The target is a DUF1579 domain-containing protein from a Saprospiraceae bacterium. Every structure here is a computed model, and every binding outcome is a prediction drawn from those models.

Target sequence: MKKINGLVLVVCLSLGFNQLAAQENVKSQFDFWIGEWDVYKYGTDTLVGKSKISSILDGHGILEEYEAIGSKYRGTSLNKYNQLSGQWEQYYIDNSGLTLHLKGQLKEDKMILGNSVQRGEKTIQNRITWQAEPGKSSVRQTWTQLQEDTGNDKNKDSTDWALLFDGEYKPRSK

Starting binder, 65 residues: DDDDDDLTLAYFRAQFATHEVFHDLIEEVREEDGDDEEAIEALEKLRDAILDLLFEAFKKLRQQQ

Predicted structure:
């Protein structure tokens, strides 16, 4: 009897460590975005913004603070892995009154978050992706949007995503 | 219809276009005279004034929805 208790304890502790390690791995999936960044229009040397992305609440959240160059535009987001849904969530707000609530997950080295909302007879889909660029210290972020009529418009091609933002986050020089 | 999402698209496109125009103008000054800091500062101030007006218009139009 005493030998069985020792084996059961070791197995239970090992399973607990595996679950903790998996939980920590998931929470770190968006850590590549943490940093202080100069944000450029992708593929150019045109500076369009500055961003500070911070780990908050002992690693339970990520805070984005974005400022556009030359204007008073600012945006802020809270980012968290929701253990109940198994998805990452972002709540983005800006000083124009825009609100985005996005959900998704890391797929093939890209964090892909999106939503789908009904506005009148239109369905609006947002998709934002983040990718640490291979072999670089930069991050690419793209925001695309698809607008479709939800009525009897059966002839629409659903491949016409509009590009709203395509930025390259480069580490801010000191 | 719903102008809010079209307005957001237009604003980001106008912002990026403004940045590209002024980036090119400033680079032209640097290629001709790398020490003309007064001209570059004037261009940056004009860019910022335009970007500020674009944002204030965007903000006001969103509030009218």
């Amino acid at each position: 009897m005493k030998k069985i208790n020792g084996l059961v304890l070791v197995v239970c502790l090992s399973l607990g460590f595996n679950q903790l390690a998996a939980q920590e791995n998931v929470k770190s999936q968006f850590d590549f975005w943490i940093g202080e960044w100069d944000v450029y229009k992708y593929g150019t040397d045109t500076l369009v913004g500055k961003s500070k992305i911070s780990s908050i609440l002992d690693g339970h959240g990520i805070l984005e603070e974005y400022e556009a160059i030359g204007s008073k535009y600012r945006g802020t987001s809270l980012n968290k892995y929701n253990q109940l849904s198994g998805q990452w969530e972002q709540y983005y707000i800006d000083n124009s009154g825009l609100t985005l609530h996005l959900k998704g997950q890391l797929k093939e080295d890209k964090m892909i978050l999106g939503n789908s909302v009904q506005r009148g007879e239109k369905t609006i889909q947002n998709r934002i992706t983040w990718q640490a660029e291979p072999g670089k210290s930069s991050v690419r972020q793209t925001w695309t949007q698809l607008q479709e009529d939800t009525g009897n418009d059966k002839n629409k091609d659903s491949t016409d995503w509009a590009l709203l933002f395509d930025g390259e986050y480069k580490p801010r020089s000191k | 219809d719903d102008d809010d999402d079209d307005l957001t698209l237009a604003y980001f496109r106008a912002q990026f276009a403004t940045h590209e125009v002024f980036h090119d103008l400033i680079e032209e000054v640097r290629e001709e005279d790398g020490d003309d800091e007064e001209a570059i500062e004037a261009l940056e101030k004009l860019r910022d004034a335009i970007l500020d007006l674009l944002f204030e218009a965007f903000k006001k139009l969103r509030q009218q929805q």

The minibinder lays two helices against the target. On helix 1, L9, Y11, F12 and F16 cover a largely hydrophobic surface that includes the target's Y73, W143, L164 and F165. Binder H19 reaches the target backbone, while D5 and E20 form salt bridges with target R119 and K41. Helix 2 follows the target loops around G70 and S96. Each round changes the working design, the best binder so far.

## Round 1: F58Y

F58Y probably improves binding, by prediction. On helix 2, the phenylalanine touches only target S96. Tyrosine keeps that contact, meets target Y73 and hydrogen-bonds to D94 and S96. The added hydroxyl seems to suit this polar loop, although binder D5 loses its salt bridge. Y58 enters the working design.

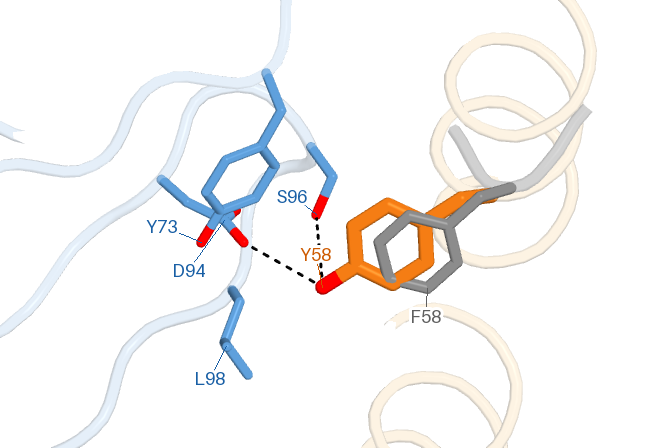
F58Y beside target Y73, D94, S96 and L98, with the old side chain gray, the new one orange and target residues blue. Here and below, any dashes link polar atoms that lie close in one sampled model; the text follows the consensus of the predictions, so the two can differ.

## Round 2: H19Q

In this binder, H19Q boosts predicted binding. Histidine touches target T46, V48 and I69 and hydrogen-bonds to the I69 backbone. Glutamine touches less but bonds to the backbone of both V48 and I69, plausibly because its flexible amide fits them better than a ring. Q19 is carried forward.

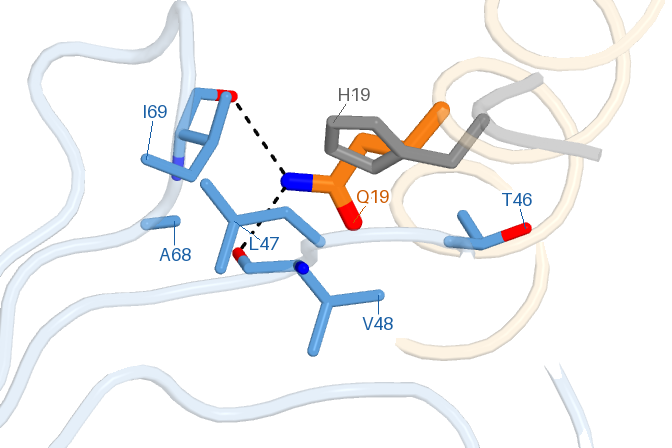
H19Q with target T46, V48 and I69.

## Round 3: Q19D

Should Q19D be made, recognition of the target is expected to deteriorate sharply. Aspartate still touches target V48 but loses the backbone hydrogen bonds. It is shorter and has no side-chain donor, which likely leaves it unable to engage backbone carbonyls. Q19 stays.

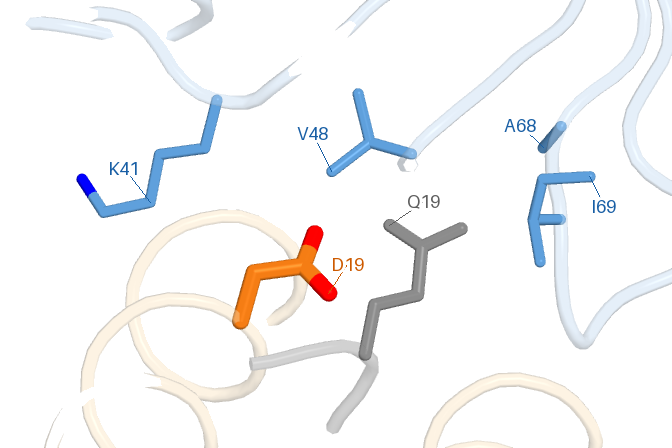
Q19D with target V48, A68 and I69.

## Round 4: L9R

L9R, placed in the working design, shifts predicted binding unfavorably. Leucine, early in helix 1, rests against target A162 and L164; arginine keeps only L164. Binder Y58 also loses its hydrogen bonds, suggesting that a long, charged residue on this hydrophobic strand unsettles the wider fit. L9 stays.

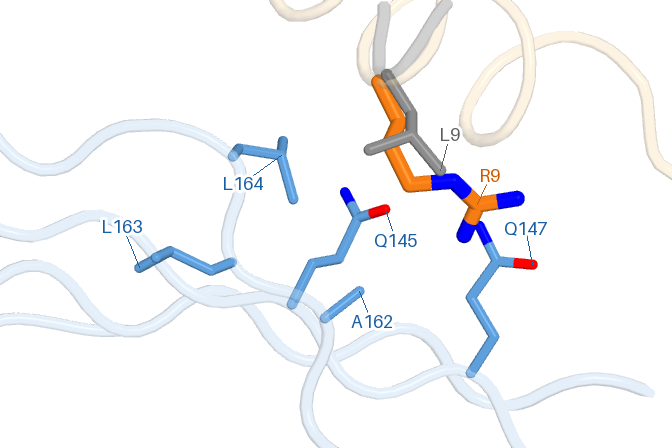
L9R with target A162, L163 and L164.

## Round 5: E20Q, H23N, Y58R

Next come E20Q, H23N and Y58R. Together they badly hurt predicted binding, and the binder cannot be placed reliably. The original residues supply the salt bridge to target K41, contacts with D45 and T46, and hydrogen bonds to D94 and S96. Which change matters most is unclear, and none is kept.

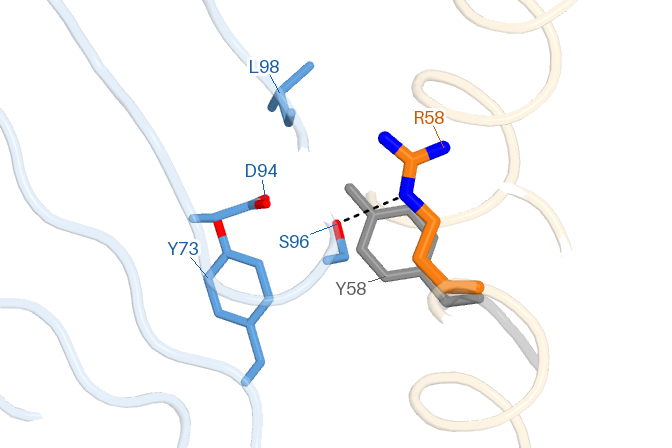
Y58R with target Y73, D94 and S96.

## Round 6: R47K

R47K is predicted to impair binding severely. On helix 2, arginine only grazes target I69 and G70, and lysine grazes I69. Binder Q19 loses its bond to target V48, and binder D48 leaves G70, but the contacts do not explain why so mild a swap costs so much. R47 stays.

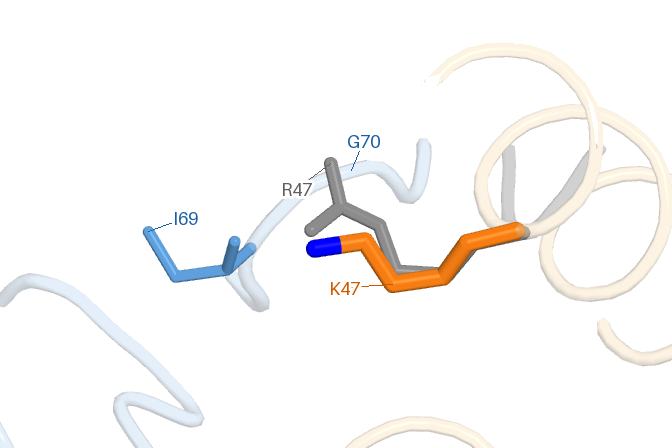
R47K with target I69 and G70.

## Round 7: L7A, Q19K, R62Q

In this binder, L7A, Q19K and R62Q together leave predicted binding about the same. Position 7 makes no lasting contact either way. Lysine, a long donor like glutamine, preserves the bonds to the target's V48 and I69 backbone. Q62 loses the hydrogen bond to target S96, while binder F12 and F16 gain contacts, so effects may offset. The working design stands.

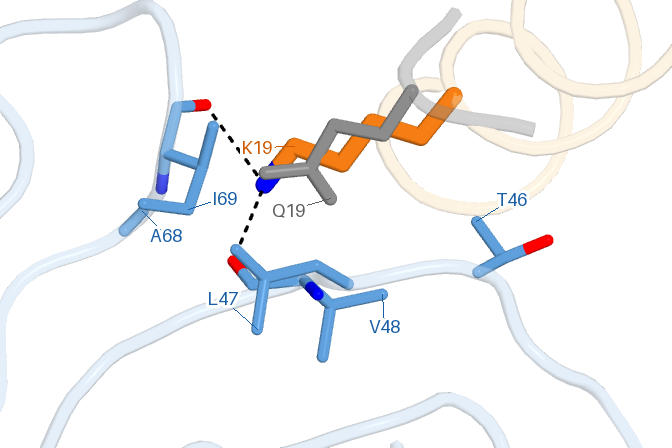
Q19K with target T46, V48 and I69.

## Round 8: F16V

Should F16V be made, recognition is expected to continue essentially unaltered. Valine, midway along helix 1, touches target V48 and F165 as phenylalanine does, so a large ring appears unnecessary. Binder R13 loses its bond to the target's L163 backbone without evident cost. The change is not adopted.

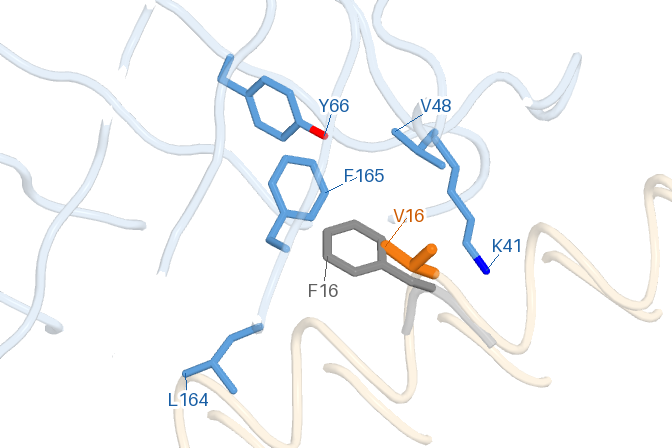
F16V with target K41, V48 and F165.

## Round 9: F12L, R13M, R62L

F12L, R13M and R62L, placed in the working design, shift predicted binding very unfavorably. L12 keeps target W143 but loses Y73, M13 cannot hydrogen-bond to the L163 backbone, and L62 retains only a touch on S96. Aromatic and polar contacts disappear together, so no single change can be blamed. All are dropped.

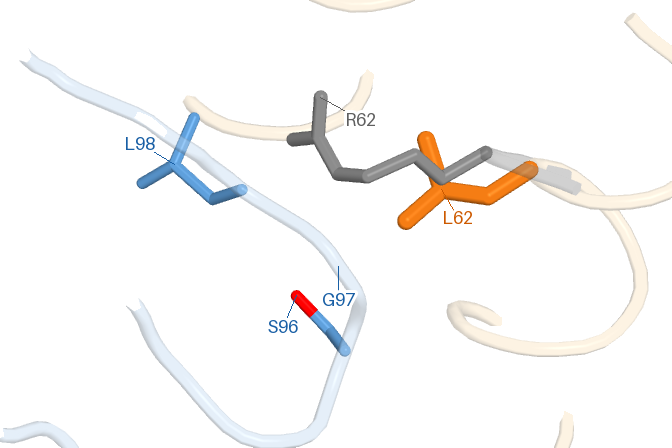
R62L with target S96, G97 and L98.

## Round 10: Y58K

Now Y58K. It hurts predicted binding. Lysine hydrogen-bonds to target S96 but gives up Y73 and D94. Reaching the loop is apparently not enough: tyrosine's advantage seems to lie in combining an aromatic ring with a well-placed hydroxyl. Y58 stays.

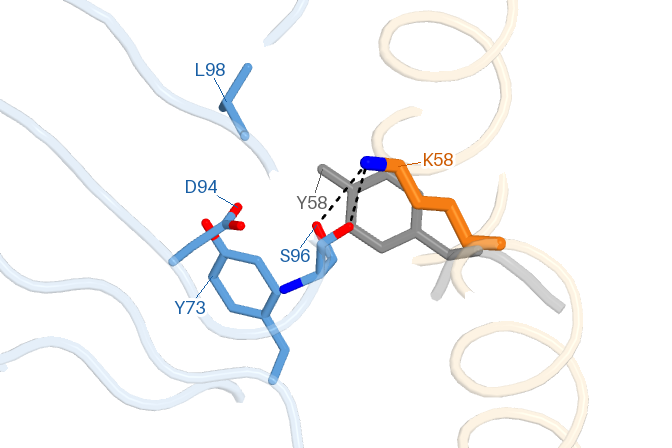
Y58K with target Y73, D94 and S96.

## Round 11: F55V

F55V probably impairs binding, going by the model. Phenylalanine on helix 2 spans target K72, Y73 and N95. Valine misses N95, and nearby binder Y58 loses its bond to S96. A larger side chain seems needed to bridge these loops, so F55 stays.

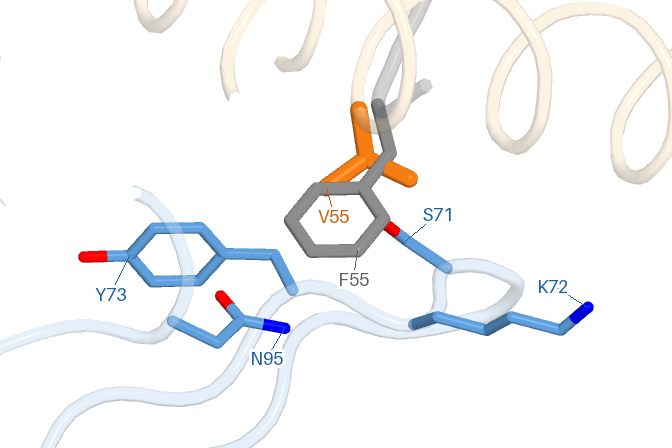
F55V with target K72, Y73 and N95.

## Round 12: L9H

In this binder, L9H reduces predicted binding. Like arginine, histidine keeps target L164 but loses A162, and binder Y58 again parts from target Y73 and D94. A polar ring appears to fit this strand less well than leucine, which stays.

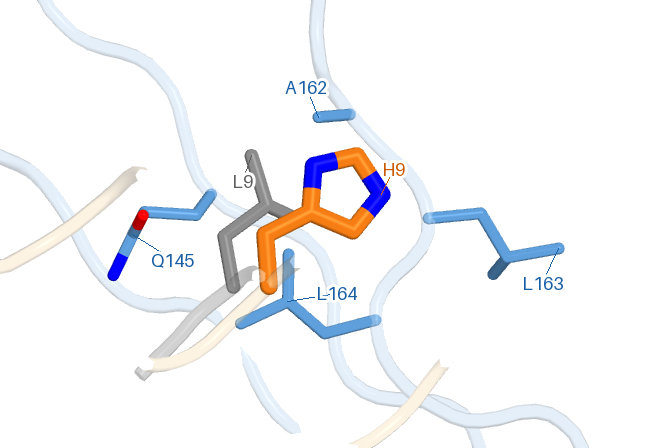
L9H with target A162, L163 and L164.

## Round 13: D2I, L51G, F55Y

Should D2I, L51G and F55Y be made, recognition is expected to deteriorate greatly. Position 2, near the binder's N-terminus, has little contact to lose. Y55 adds hydrogen bonds to target N95, but G51 largely gives up leucine's contact with G70 and S71. Glycine can also destabilize a helix, making it a plausible but unisolated cause. None is kept.

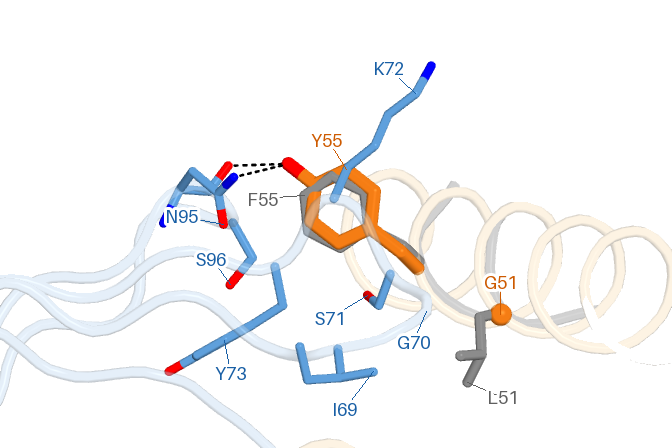
F55Y and L51G with target G70, S71, K72, Y73 and N95.

## Round 14: E20K

E20K, placed in the working design, moves predicted binding for the worse. Lysine still touches target K41, but glutamate's salt bridge gives way to neighboring positive charges, the likely source of the penalty. E20 stays on helix 1.

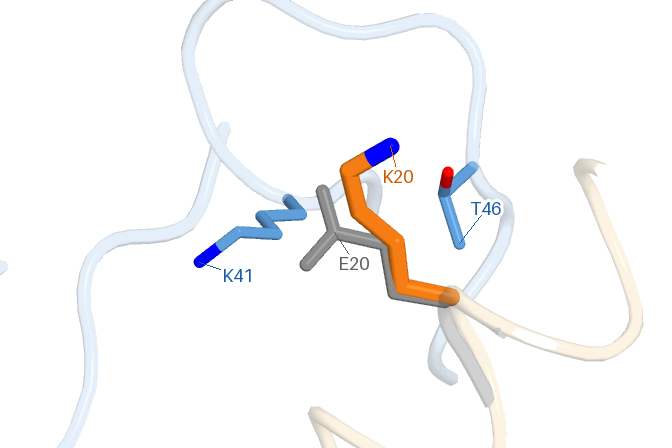
E20K with target K41 and T46.

## Round 15: E20R, L51V, F55Y

Consider E20R, L51V and F55Y. The combination greatly hurts predicted binding and yields no trustworthy placement. It reverses the charge facing target K41, shortens the side chain over G70 and S71, and adds a hydroxyl near N95. The reversal echoes E20K, but individual effects cannot be separated. All are dropped.

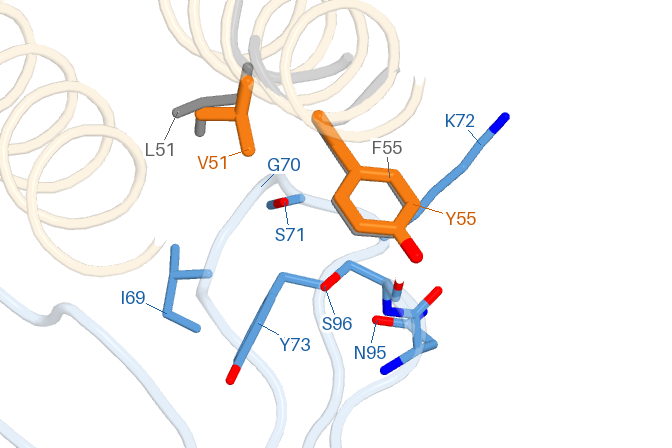
F55Y and L51V, laid onto the earlier design's pose, with target G70, S71, Y73 and N95.

## Round 16: D2E, L9I, Y58G

D2E, L9I and Y58G together are predicted to impair binding heavily. E2 stays peripheral, brushing target K122. I9 loses target A162 despite being hydrophobic, hinting that shape matters too. G58 forfeits all of tyrosine's contacts, probably the larger loss, though it is not tested alone. The working design stands.

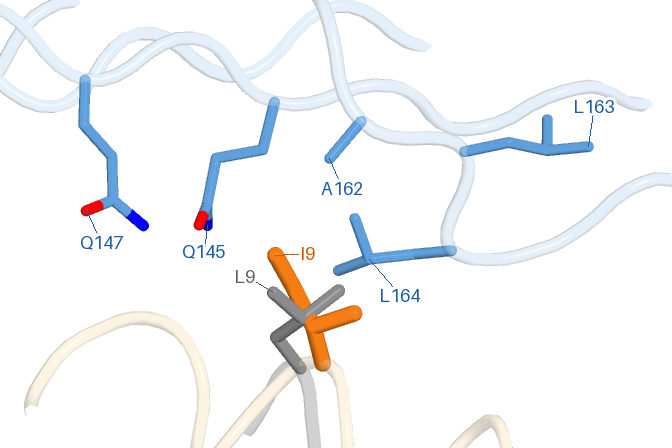
L9I with target A162, L163 and L164.

## Round 17: F16L

In this binder, F16L does not appreciably alter predicted binding. Leucine preserves the contacts with target V48 and F165, and binder H23 gains a hydrogen bond to target D45. As with valine, the site seems tolerant of a smaller side chain. The change is not adopted.

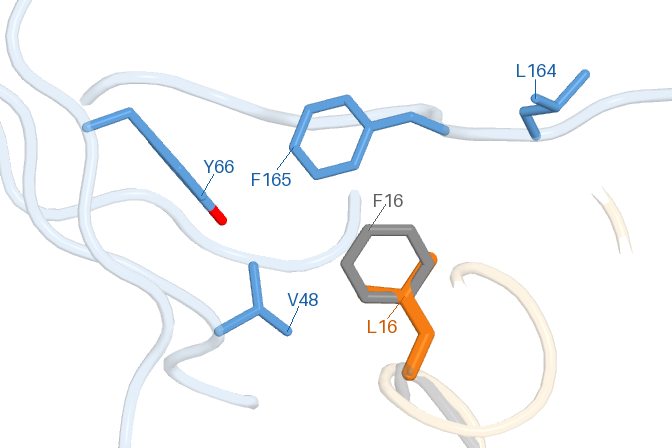
F16L with target V48 and F165.

## Round 18: R13Q, F16T, E56D

Should R13Q, F16T and E56D be made, recognition is expected to improve. Q13 keeps arginine's bond to the target's L163 backbone, and T16 trades V48 and F165 for K41. On helix 2, D56 forms a salt bridge with target K72 where glutamate had no lasting contact, and binder D52 also meets K72. That charge pairing may help, but its share is unknown. All three changes are kept.

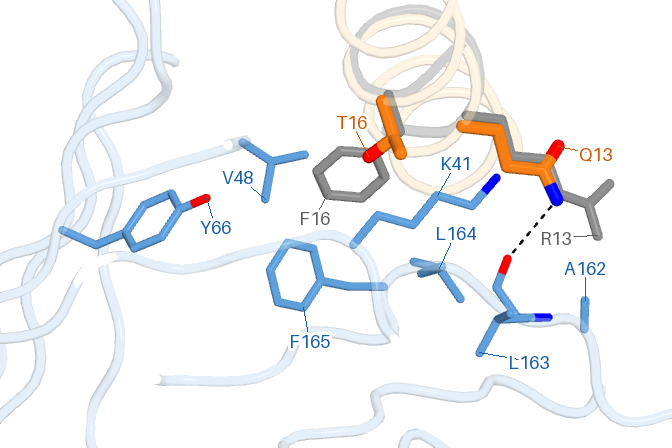
F16T and R13Q with target K41, V48, L163 and F165.

## The final design

The best design carries R13Q, F16T, H19Q, E56D and F58Y. Its modeled interface is confident, and it is predicted to bind far better than the start.

Final sequence: DDDDDDLTLAYFQAQTATQEVFHDLIEEVREEDGDDEEAIEALEKLRDAILDLLFDAYKKLRQQQ

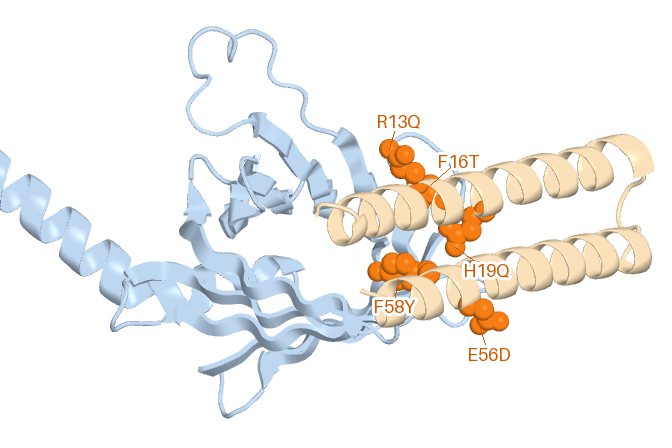
The final complex, with the target pale blue, the binder pale orange and side chains that differ from the start as orange spheres.

## What this target wants

The predictions favor a hydrophobic center bordered by well-placed polar groups. On helix 1, they favor leucine at 9 against target A162 and L164, and a long hydrogen-bond donor, preferably glutamine, at 19 for the V48 and I69 backbone. Position 20 does best with an acid facing K41, while position 16 accepts smaller residues.

On helix 2, they favor tyrosine at 58 for target Y73, D94 and S96, a large ring at 55, and arginine at 47 for unexplained reasons. Binder F12 against target Y73 and W143, L51 over G70, R62 at S96 and D56 opposite K72 also look useful, though that evidence comes only from combined changes.

The predictions argue against arginine or histidine at 9, aspartate at 19, positive charge at 20, lysine at 47 or 58 and valine at 55, and, less certainly, against glycine at 51 or 58.